An aspartate on a β-strand, set among small side chains with lysines on the neighbouring strands, is the most distinctive residue of the site considered here. It belongs to a putative auto-transporter adhesin head GIN domain-containing protein from Sphingomonadales, and the binder is a 116-residue nanobody (VHH). All structures and binding effects described are model predictions, and experiments might show something different.

Target sequence: MLRNFARALAGVAVMGLATSLAGCDGGNISFNGKKGVPLADLDLSGAAPTGIALLGPDNVRITRGDKLAITVEGEGADKLRFALSEGQLGITREDWKLGQSTRAATVNVTLPALSEVVLAGSGNLTTDQLGGSDAKITVAGSGVVEARAIDAQKLGIDVVGSGKLRAAGKARELKMTVAGSGDAEMDGLTVDDVKVDVAGSGNARFASIGHVNANIMGSGEVRVFGRATCKVSAMGSGKLVCENGVTPNSDKDTAGAADASEDADGQ

Starting nanobody: QLQLVESGGGLVQAGGSLRLSCTASGSVDNMGWFRQGPGKEREFVAYIIIRFGTTYYADSVKGRFTISRDNAKNTLYLQMNSLKSEDTAVYYCAAKNYYDDGGLVWGKGTRVTVSS

Co-folded model of the target and the binder:
Amino acid sequence: MLRNFARALAGVAVMGLATSLAGCDGGNISFNGKKGVPLADLDLSGAAPTGIALLGPDNVRITRGDKLAITVEGEGADKLRFALSEGQLGITREDWKLGQSTRAATVNVTLPALSEVVLAGSGNLTTDQLGGSDAKITVAGSGVVEARAIDAQKLGIDVVGSGKLRAAGKARELKMTVAGSGDAEMDGLTVDDVKVDVAGSGNARFASIGHVNANIMGSGEVRVFGRATCKVSAMGSGKLVCENGVTPNSDKDTAGAADASEDADGQ
Amino acid sequence: QLQLVESGGGLVQAGGSLRLSCTASGSVDNMGWFRQGPGKEREFVAYIIIRFGTTYYADSVKGRFTISRDNAKNTLYLQMNSLKSEDTAVYYCAAKNYYDDGGLVWGKGTRVTVSS
């Protein structure tokens, strides 16, 4: 298929594929330096990716399986573009059309292992696993990511904008940012050690029996289930809620007006 | 220690334009702009995922603001056009180096005032 595509593309690219891509106003999608192609033209001969990025309004459903398989469904699926590079699968939609319909397509992806998901836009991404030594989740925009059965050593989470993350499983370390008004609903995620930054009015929830350090700017709330040792630096009306109470972070991270209630150490 | 220096704020009339800059002193994975208006909480404005080159905007600024980055100068820009009185705020640059520092790092902010 892709060898025939390369030979057909050599003839077709001379005829006009390059011209068609050049004619796309802001519709050319570049992912890790590669332009997206229709699914039929995607080279699947290499190793399966361990990361998936959805850039747009569509839906992605990821399941565990022995090898990479991709199927698409729904109206507008012909507008989907795919790039596979550096262990990452990028999925997007041609921008110059902006989905003149509101109908989202669905991409079903099966792969052996997944350590990173990115959602940039208003779409939805669901995975039945995420793990490895360094796992990452990015929700940028207004969309929703659901990550079931996380099993990671280090887990990085960014929720930026107004979107939502739902996650469950376990990790040893969590570094998380919630920036804007979005939410991380992770009641079923158990983490040993956590560093969390909240900027704005967004919220986060997770379980921990280890150490939790939170920096909160604004009105957002972090809620911890379990008997973690919790420390907070807060500027504004936001808070960290822990079962064993919360102590202030020492000195420089508590700088500013909001640390008046934590001034017990006289520093 | 990662430091962020913003510049470019000032007073501008409604309908006008400003460009903000934020230079990072070290390696960053993601960068963004946030703002805090008078009596309001800090809110998201624009964000870039450097590895993918992907940008995202709050709905309130979409179409008017453009985020961009000069990789050689390690500098993030926010071009603000068609400014409205509700855009009046202190604008903060934020950056994250996922592997090395203790989370999100903030600049000191730059004030933007939109008159009338």
């Amino acid at each position: 298929m892709l060898r025939n595509f390369a030979r057909a593309l050599a003839g077709v690219a001379v005829m006009g594929l390059a011209t068609s891509l050049a004619g796309c106003d802001g519709g050319n999608i570049s992912f890790n330096g590669k332009k997206g192609v229709p699914l039929a033209d995607l080279d699947l001969s290499g190793a399966a990716p361990t990361g998936i990025a959805l850039l747009g309004p569509d839906n992605v459903r990821i399941t565990r399986g022995d090898k990479l398989a991709i199927t698409v469904e729904g109206e507008g699926a012909d507008k989907l573009r795919f790039a596979l590079s550096e262990g990452q699968l990028g999925i997007t939609r041609e921008d110059w059309k902006l989905g003149q319909s509101t109908r989202a397509a669905t991409v079903n992806v099966t792969l052996p292992a997944l350590s990173e998901v990115v959602l940039a836009g208003s779409g939805n991404l669901t995975t039945d696993q995420l793990g490895g030594s360094d796992a990452k989740i990015t929700v940028a925009g207004s969309g929703v990511v659901e990550a079931r059965a996380i099993d990671a050593q280090k887990l990085g989470i960014d929720v930026v904008g107004s979107g939502k993350l739902r996650a469950a499983g376990k990790a040893r370390e969590l570094k998380m940012t919630v920036a804007g008004s979005g939410d991380a609903e992770m009641d079923g995620l158990t983490v040993d050690d956590v560093k969390v930054d909240v900027a704005g009015s967004g919220n986060a929830r997770f379980a921990s029996i280890g150490h939790v350090n939170a920096n909160i700017m604004g009105s957002g709330e972090v809620r911890v289930f379990g008997r973690a040792t919790c420390k907070v630096s807060a500027m504004g009306s936001g808070k960290l809620v822990c079962e064993n109470g919360v102590t202030p972070n020492s000195d420089k991270d508590t700088a500013g007006a909001a640390d008046a209630s934590e001034d017990a150490d006289g520093q | 220690q990662l430091q962020l220096v913003e510049s470019g704020g000032g007073l501008v009339q409604a309908g006008g334009s400003l460009r903000l800059s934020c230079t990072a002193s070290g390696s960053v994975d993601n960068m963004g702009w946030f703002r805090q208006g008078p009596g309001k909480e800090r809110e998201f404005v624009a964000y870039i995922i450097i590895r993918f080159g992907t940008t995202y905007y709050a709905d309130s600024v979409k179409g008017r603001f453009t985020i961009s980055r000069d990789n050689a100068k390690n500098t993030l820009y926010l071009q603000m056009n068609s400014l409205k009185s509700e855009d009046t705020a202190v604008y903060y640059c934020a950056a994250k180096n996922y592997y090395d520092d203790g989370g999100l790092v903030w600049g000191k902010g730059t004030r933007v005032t939109v008159s009338s």

Residues are numbered sequentially along each chain, without an antibody numbering scheme. At the outset, that aspartate, target Asp158, hydrogen-bonds to binder Asn30 and Tyr47 and forms a salt bridge with binder Lys96. Each candidate is made by mutating the current lead, initially the starting nanobody.

The first candidate combines F52Y and Y99E, and predicted binding is about unchanged. Binder Tyr52 keeps the phenylalanine's packing against target Phe31 and Val118 and adds a hydrogen bond to Gln88, while position 99 goes from marginal contact to none that persists. Binder Tyr47 and Ile49 lose contacts as the pose shifts, possibly offsetting the gain. Neither mutation is kept.

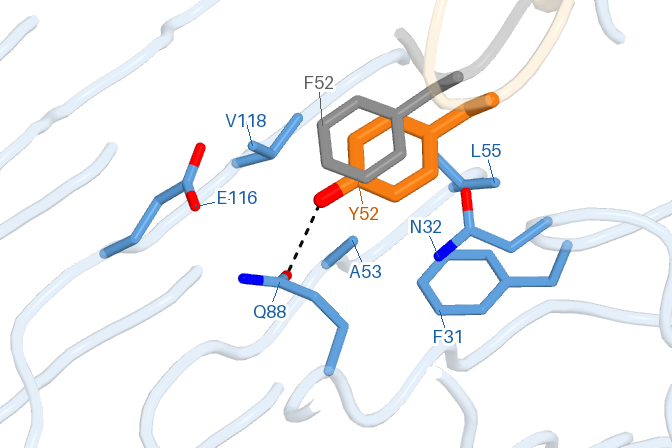
F52Y near target Phe31, Gln88 and Val118, with the old side chain gray, the new one orange and target residues blue. The close-ups each come from a single predicted structure, whose polar contacts are dashed; the discussion ignores those that don't recur across predictions.

V28T with Y99R performs much like the current lead in silico and is set aside. Binder position 28 has no lasting target contact with either side chain, and Arg99 fails to engage the patch around target Asp134 and Lys136 that the tyrosine grazes.

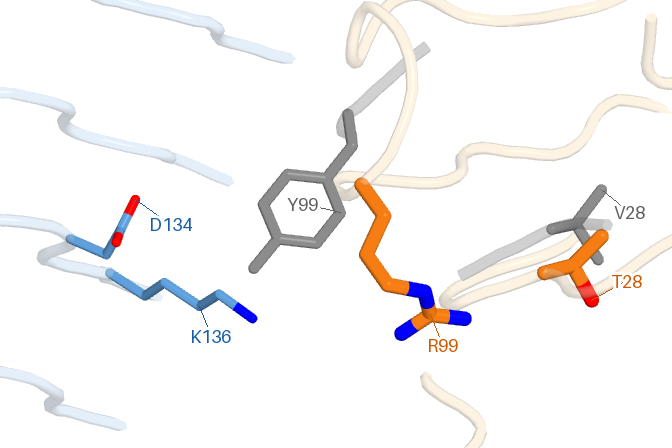
Y99R and V28T, shown with target Asp134 and Lys136.

The calculation is indifferent to K96R with G102R. Binder Arg96 preserves the lysine's salt bridge to target Asp158 and hydrogen bond to Thr177, and also reaches the backbone of Ile157 and Lys175. Binder Arg102 only brushes target Lys195. The added bonds bring no evident benefit, and the current lead stands.

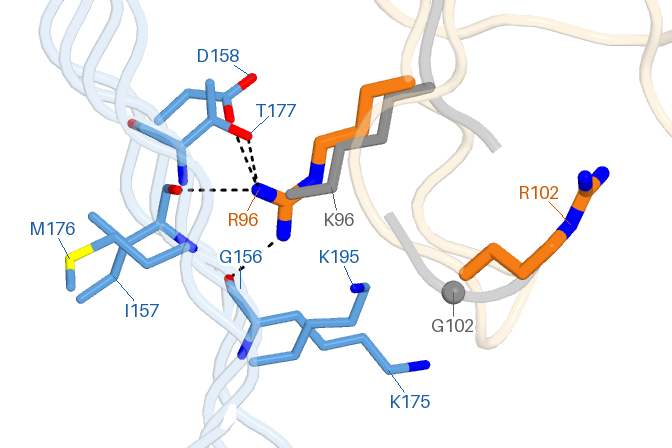
K96R and G102R with target Asp158, Lys175, Thr177 and Lys195.

Pairing D101E with G103Y leaves predicted binding about where it is. Binder Glu101 gains a backbone hydrogen bond to target Lys175, but Tyr103, despite its bulk, scarcely meets target Lys195, and binder Leu104 slips off target Thr177. The pair is not retained.

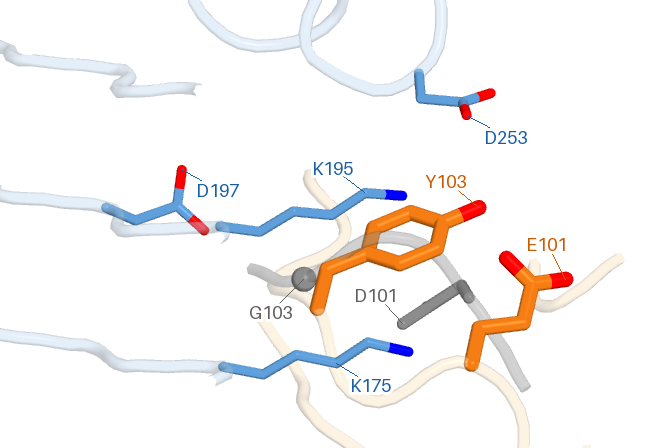
G103Y and D101E beside target Lys175, Lys195 and Asp197.

Y47L is predicted to weaken binding and is dropped. Binder Tyr47 lies against target Val160 and hydrogen-bonds to Asp158, whereas leucine is shorter and has no hydroxyl. The candidate cannot be placed reliably on the target, so attributing the loss to these features is an inference.

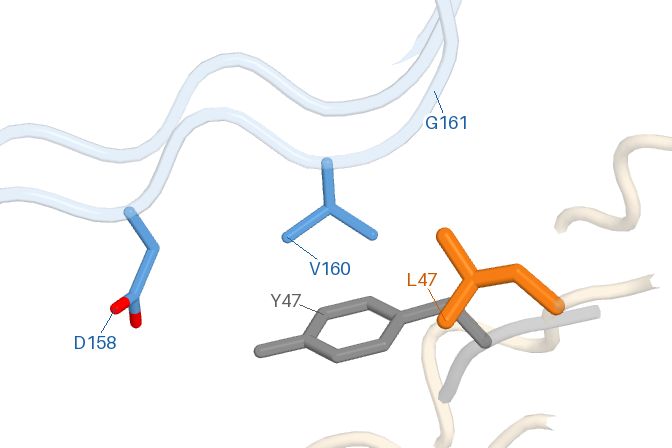
Y47L with target Asp158, Val160 and Gly161.

The F52S candidate underperforms in silico, so the phenylalanine stays. Its ring rests on target Phe31, Gln88 and Val118, a largely nonpolar surface that a small, polar serine would presumably leave uncovered. The modelled pose is too uncertain to show what the serine does.

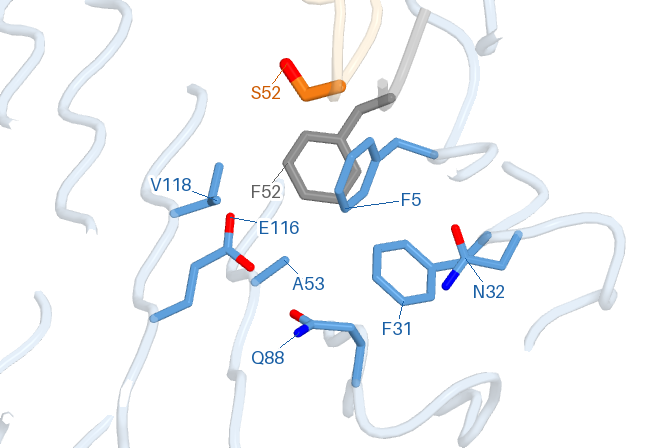
F52S among target Phe31, Gln88, Glu116 and Val118.

Y98W is favored by the calculation and gives a new current lead. Binder Trp98 retains the tyrosine's contacts with target Lys136 and Gly156 and extends to Ile157 and Asp158. A glycine leaves the strand surface open, and the broader indole probably covers it more fully.

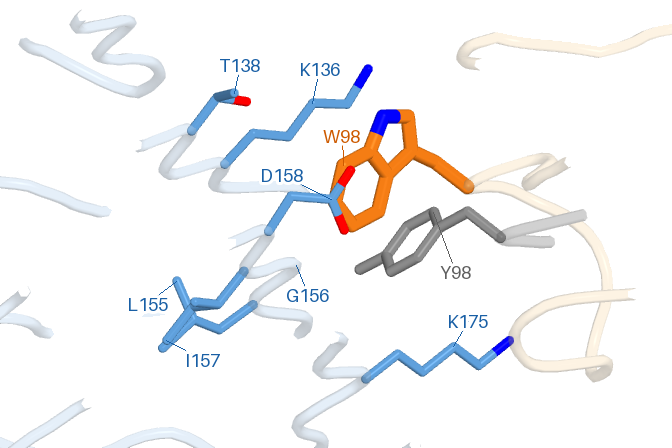
Y98W with target Lys136, Gly156, Ile157 and Asp158.

On this background, F52Y with G103R makes no appreciable difference to predicted binding. Where glycine hardly reaches the target, binder Arg103 lies along target Lys195 and forms a salt bridge with Asp197. Binder Tyr52 trades contact with target Gln88 for Phe31. The effects cannot be separated, and neither mutation is adopted from this candidate.

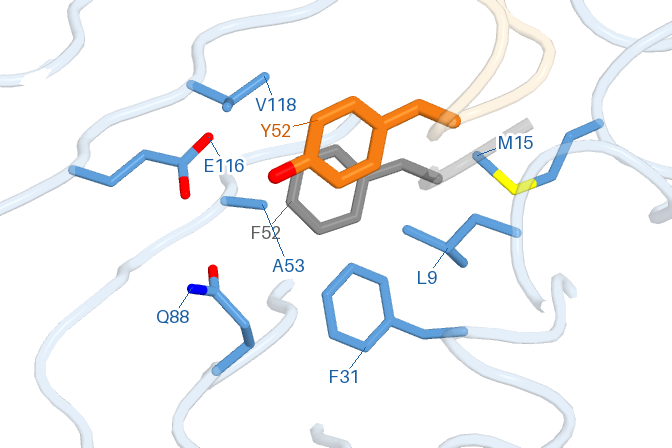
F52Y with target Phe31, Ala53, Gln88 and Val118.

With Y56F and W98P, predicted binding is weaker, and both are discarded. Binder Phe56 keeps the tyrosine's packing on target Ala140 and Gly141, but Pro98 holds none of the tryptophan's contacts. Losing the indole, perhaps with added backbone strain, is the likelier cause, although it is not isolated.

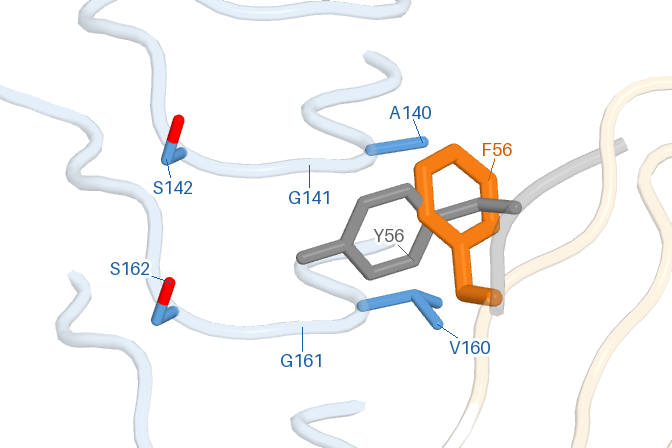
Y56F near target Ala140, Gly141 and Gly161.

A candidate carrying T54I and G103R outperforms the current lead in silico and replaces it. Binder Ile54 sits on target Ala120 as threonine does, but offers a wholly nonpolar surface. Binder Arg103 packs against target Lys195 and Asp197, pairs with the latter's charge and hydrogen-bonds to the Val196 backbone. Binder Trp98 also gains contact with target Lys175. Either mutation, or both, may be responsible.

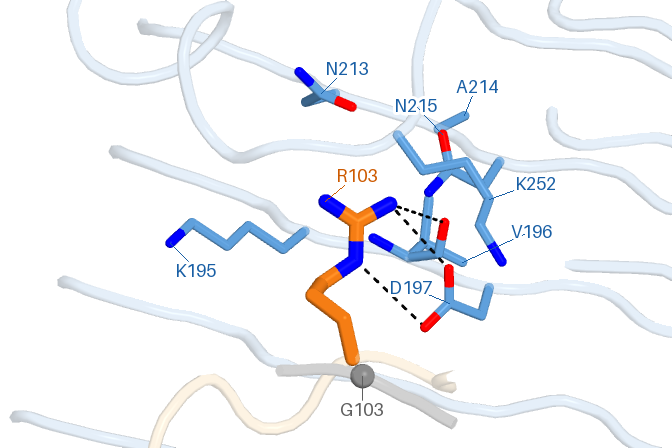
G103R with target Lys195, Val196 and Asp197.

R103L is expected to hurt and is not kept. Leucine still rests on target Lys195 and Asp197 but cannot supply the salt bridge or the hydrogen bond to Val196, and binder Trp98 and Leu104 each lose some packing. It appears to give up arginine's polar bonds without enough surface to compensate.

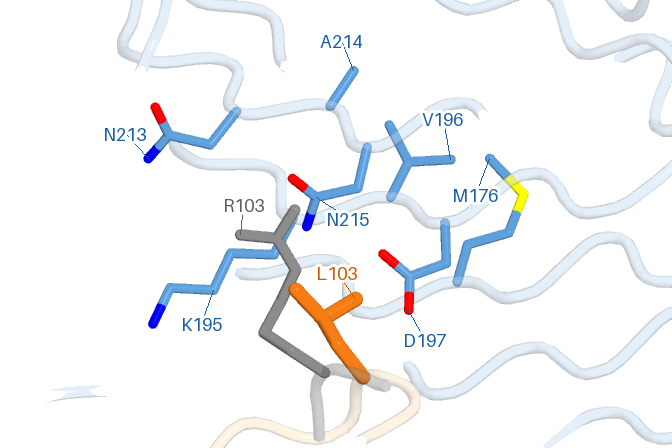
R103L beside target Lys195, Val196 and Asp197.

D101A is strongly disfavored by the calculation, so the aspartate remains. In the current lead, binder Asp101 makes a salt bridge with target Lys195 and a backbone hydrogen bond with Lys175. Alanine merely grazes Lys175, which binder Trp98 also releases. An acidic side chain probably helps hold this loop against the target's lysines.

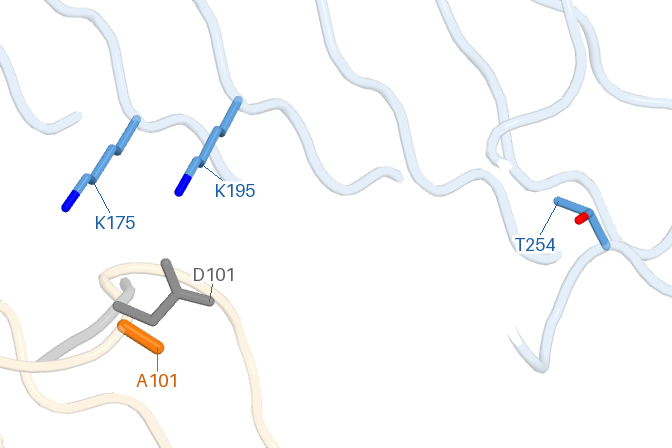
D101A with target Lys175 and Lys195.

Together, D29L and L104I are predicted to weaken binding greatly and are rejected. Binder position 29 loses its salt bridge to target Arg3. Binder Ile104 still contacts target Thr177 and Asp197 but lacks leucine's backbone hydrogen bond to Asp197, perhaps because β-branching alters the local fit. Binder Trp98 loses much of its packing too, and the damage cannot be assigned to one mutation.

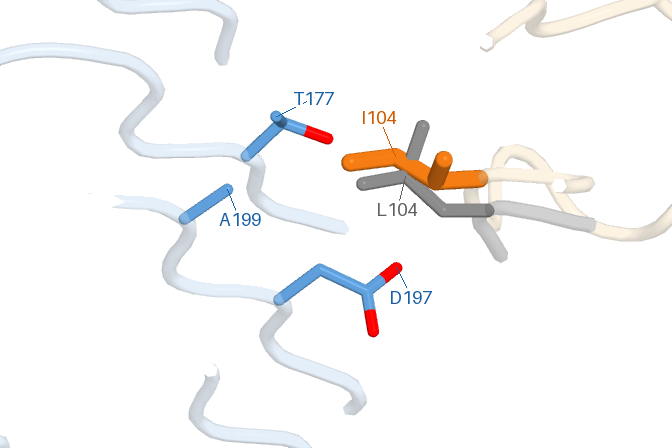
L104I with target Thr177, Asp197 and Ala199.

Combining the reversion I54T with R103F gives weaker predicted binding, and the current lead is unchanged. Binder Thr54 now only skims target Ala120. Binder Phe103 spreads over target Lys195, Val196 and Asp197 without arginine's polar bonds. From this candidate alone, either loss could explain the result.

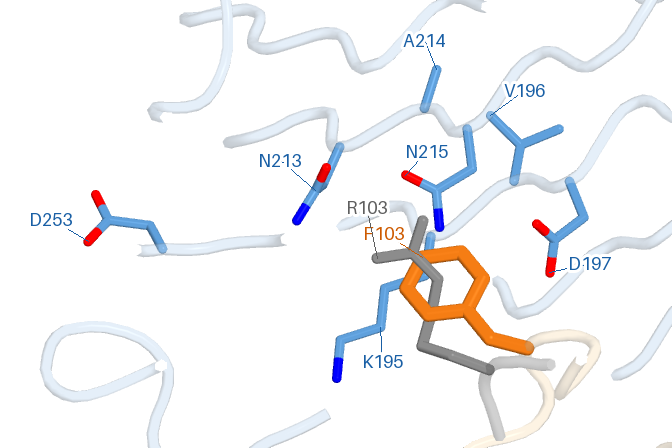
R103F near target Lys195, Val196 and Asp197.

T55I with Y56S is predicted to strengthen binding, and both mutations enter the current lead. Binder Ile55 comes just within reach of target Ala22 and Cys24, where threonine has no stable contact. Binder Ser56 replaces the tyrosine's packing on target Gly141 and Gly161 with a glancing touch. These contacts do not explain the gain, which may arise from the accompanying shift in pose.

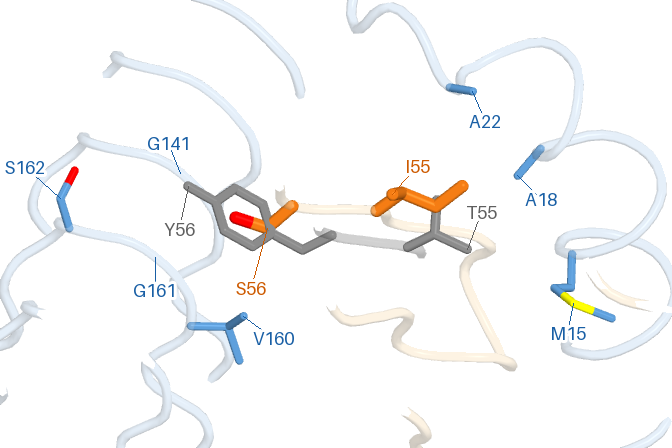
Y56S and T55I with target Ala22, Gly141, Val160 and Gly161.

The candidate with F52I and W98F underperforms by a wide margin in silico and is discarded. Binder Ile52 keeps only a faint contact with target Val118, giving up Phe31 and Glu116, while binder Phe98 falls short of target Asp158 and Lys175. Binder Glu41 also detaches from target Gly218, Ser219 and Ser237. Shrinking both aromatic side chains at once seems to unsettle the wider interface.

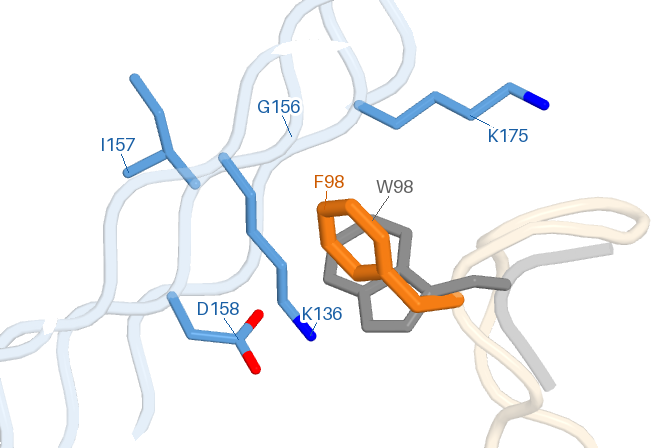
W98F with target Lys136, Gly156, Asp158 and Lys175.

R103F alone is about neutral in the calculation, and arginine is retained. Binder Arg103 by now also hydrogen-bonds to target Asn213 and Asn215. Phenylalanine packs across the same stretch, from Lys195 to these asparagines, while binder Trp98 and Asp100 gain backbone hydrogen bonds to target Lys175. Broad packing can apparently substitute for the polar bonds. This hints that I54T contributes to the earlier loss with R103F, although the backgrounds differ.

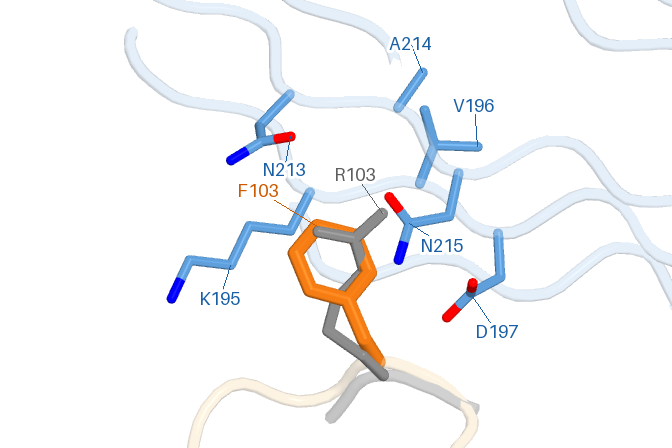
R103F with target Lys195, Asp197, Asn213 and Asn215.

The best design overall carries T54I, T55I, Y56S, Y98W and G103R. Its predicted binding is far stronger than that of the starting nanobody, and its interface is modelled with confidence.

Final nanobody: QLQLVESGGGLVQAGGSLRLSCTASGSVDNMGWFRQGPGKEREFVAYIIIRFGIISYADSVKGRFTISRDNAKNTLYLQMNSLKSEDTAVYYCAAKNWYDDGRLVWGKGTRVTVSS

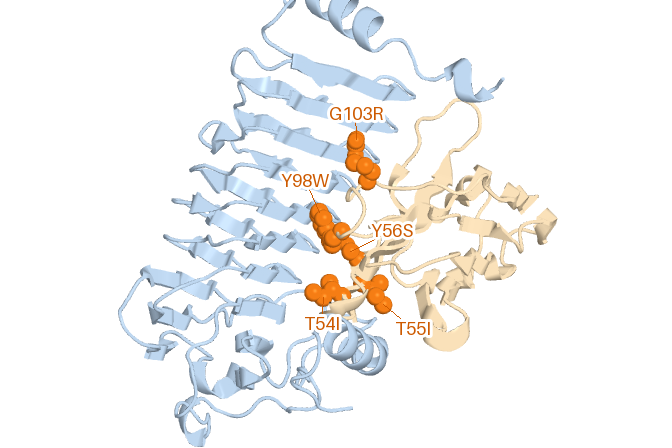
The final complex, with the target pale blue, the binder pale orange and the side chains that differ from the start as orange spheres.

Against this target, the predictions favor broad side chains over the small residues of the strands, with polar partners for the charges between them. Binder position 98 does best with tryptophan over target Gly156, and position 52 with an aromatic ring, phenylalanine or apparently tyrosine, against target Phe31 and Val118. Binder Tyr47 is preferred to leucine on target Val160, although its bond to Asp158 is absent from the final model, where binder Asn30 and Lys96 serve that aspartate. Near target Lys195 and Asp197, the favored binder arrangement is an acidic residue at 101, the backbone hydrogen bond of Leu104, and arginine at 103, which phenylalanine matches in the final background.

Binder Ile54, Ile55 and Ser56 are favored as members of pairs, with their individual contributions unresolved. Binder Phe34, Glu41, Arg42, Phe44 and Trp106 complete the modelled interface but are untested, while mutations at the peripheral positions 28, 99 and 102 show no benefit. The calculation argues against removing the rings at 47 and 52, placing alanine at 101 or leucine at 103, and, on the evidence of paired mutations, shrinking Trp98 or combining D29L with L104I.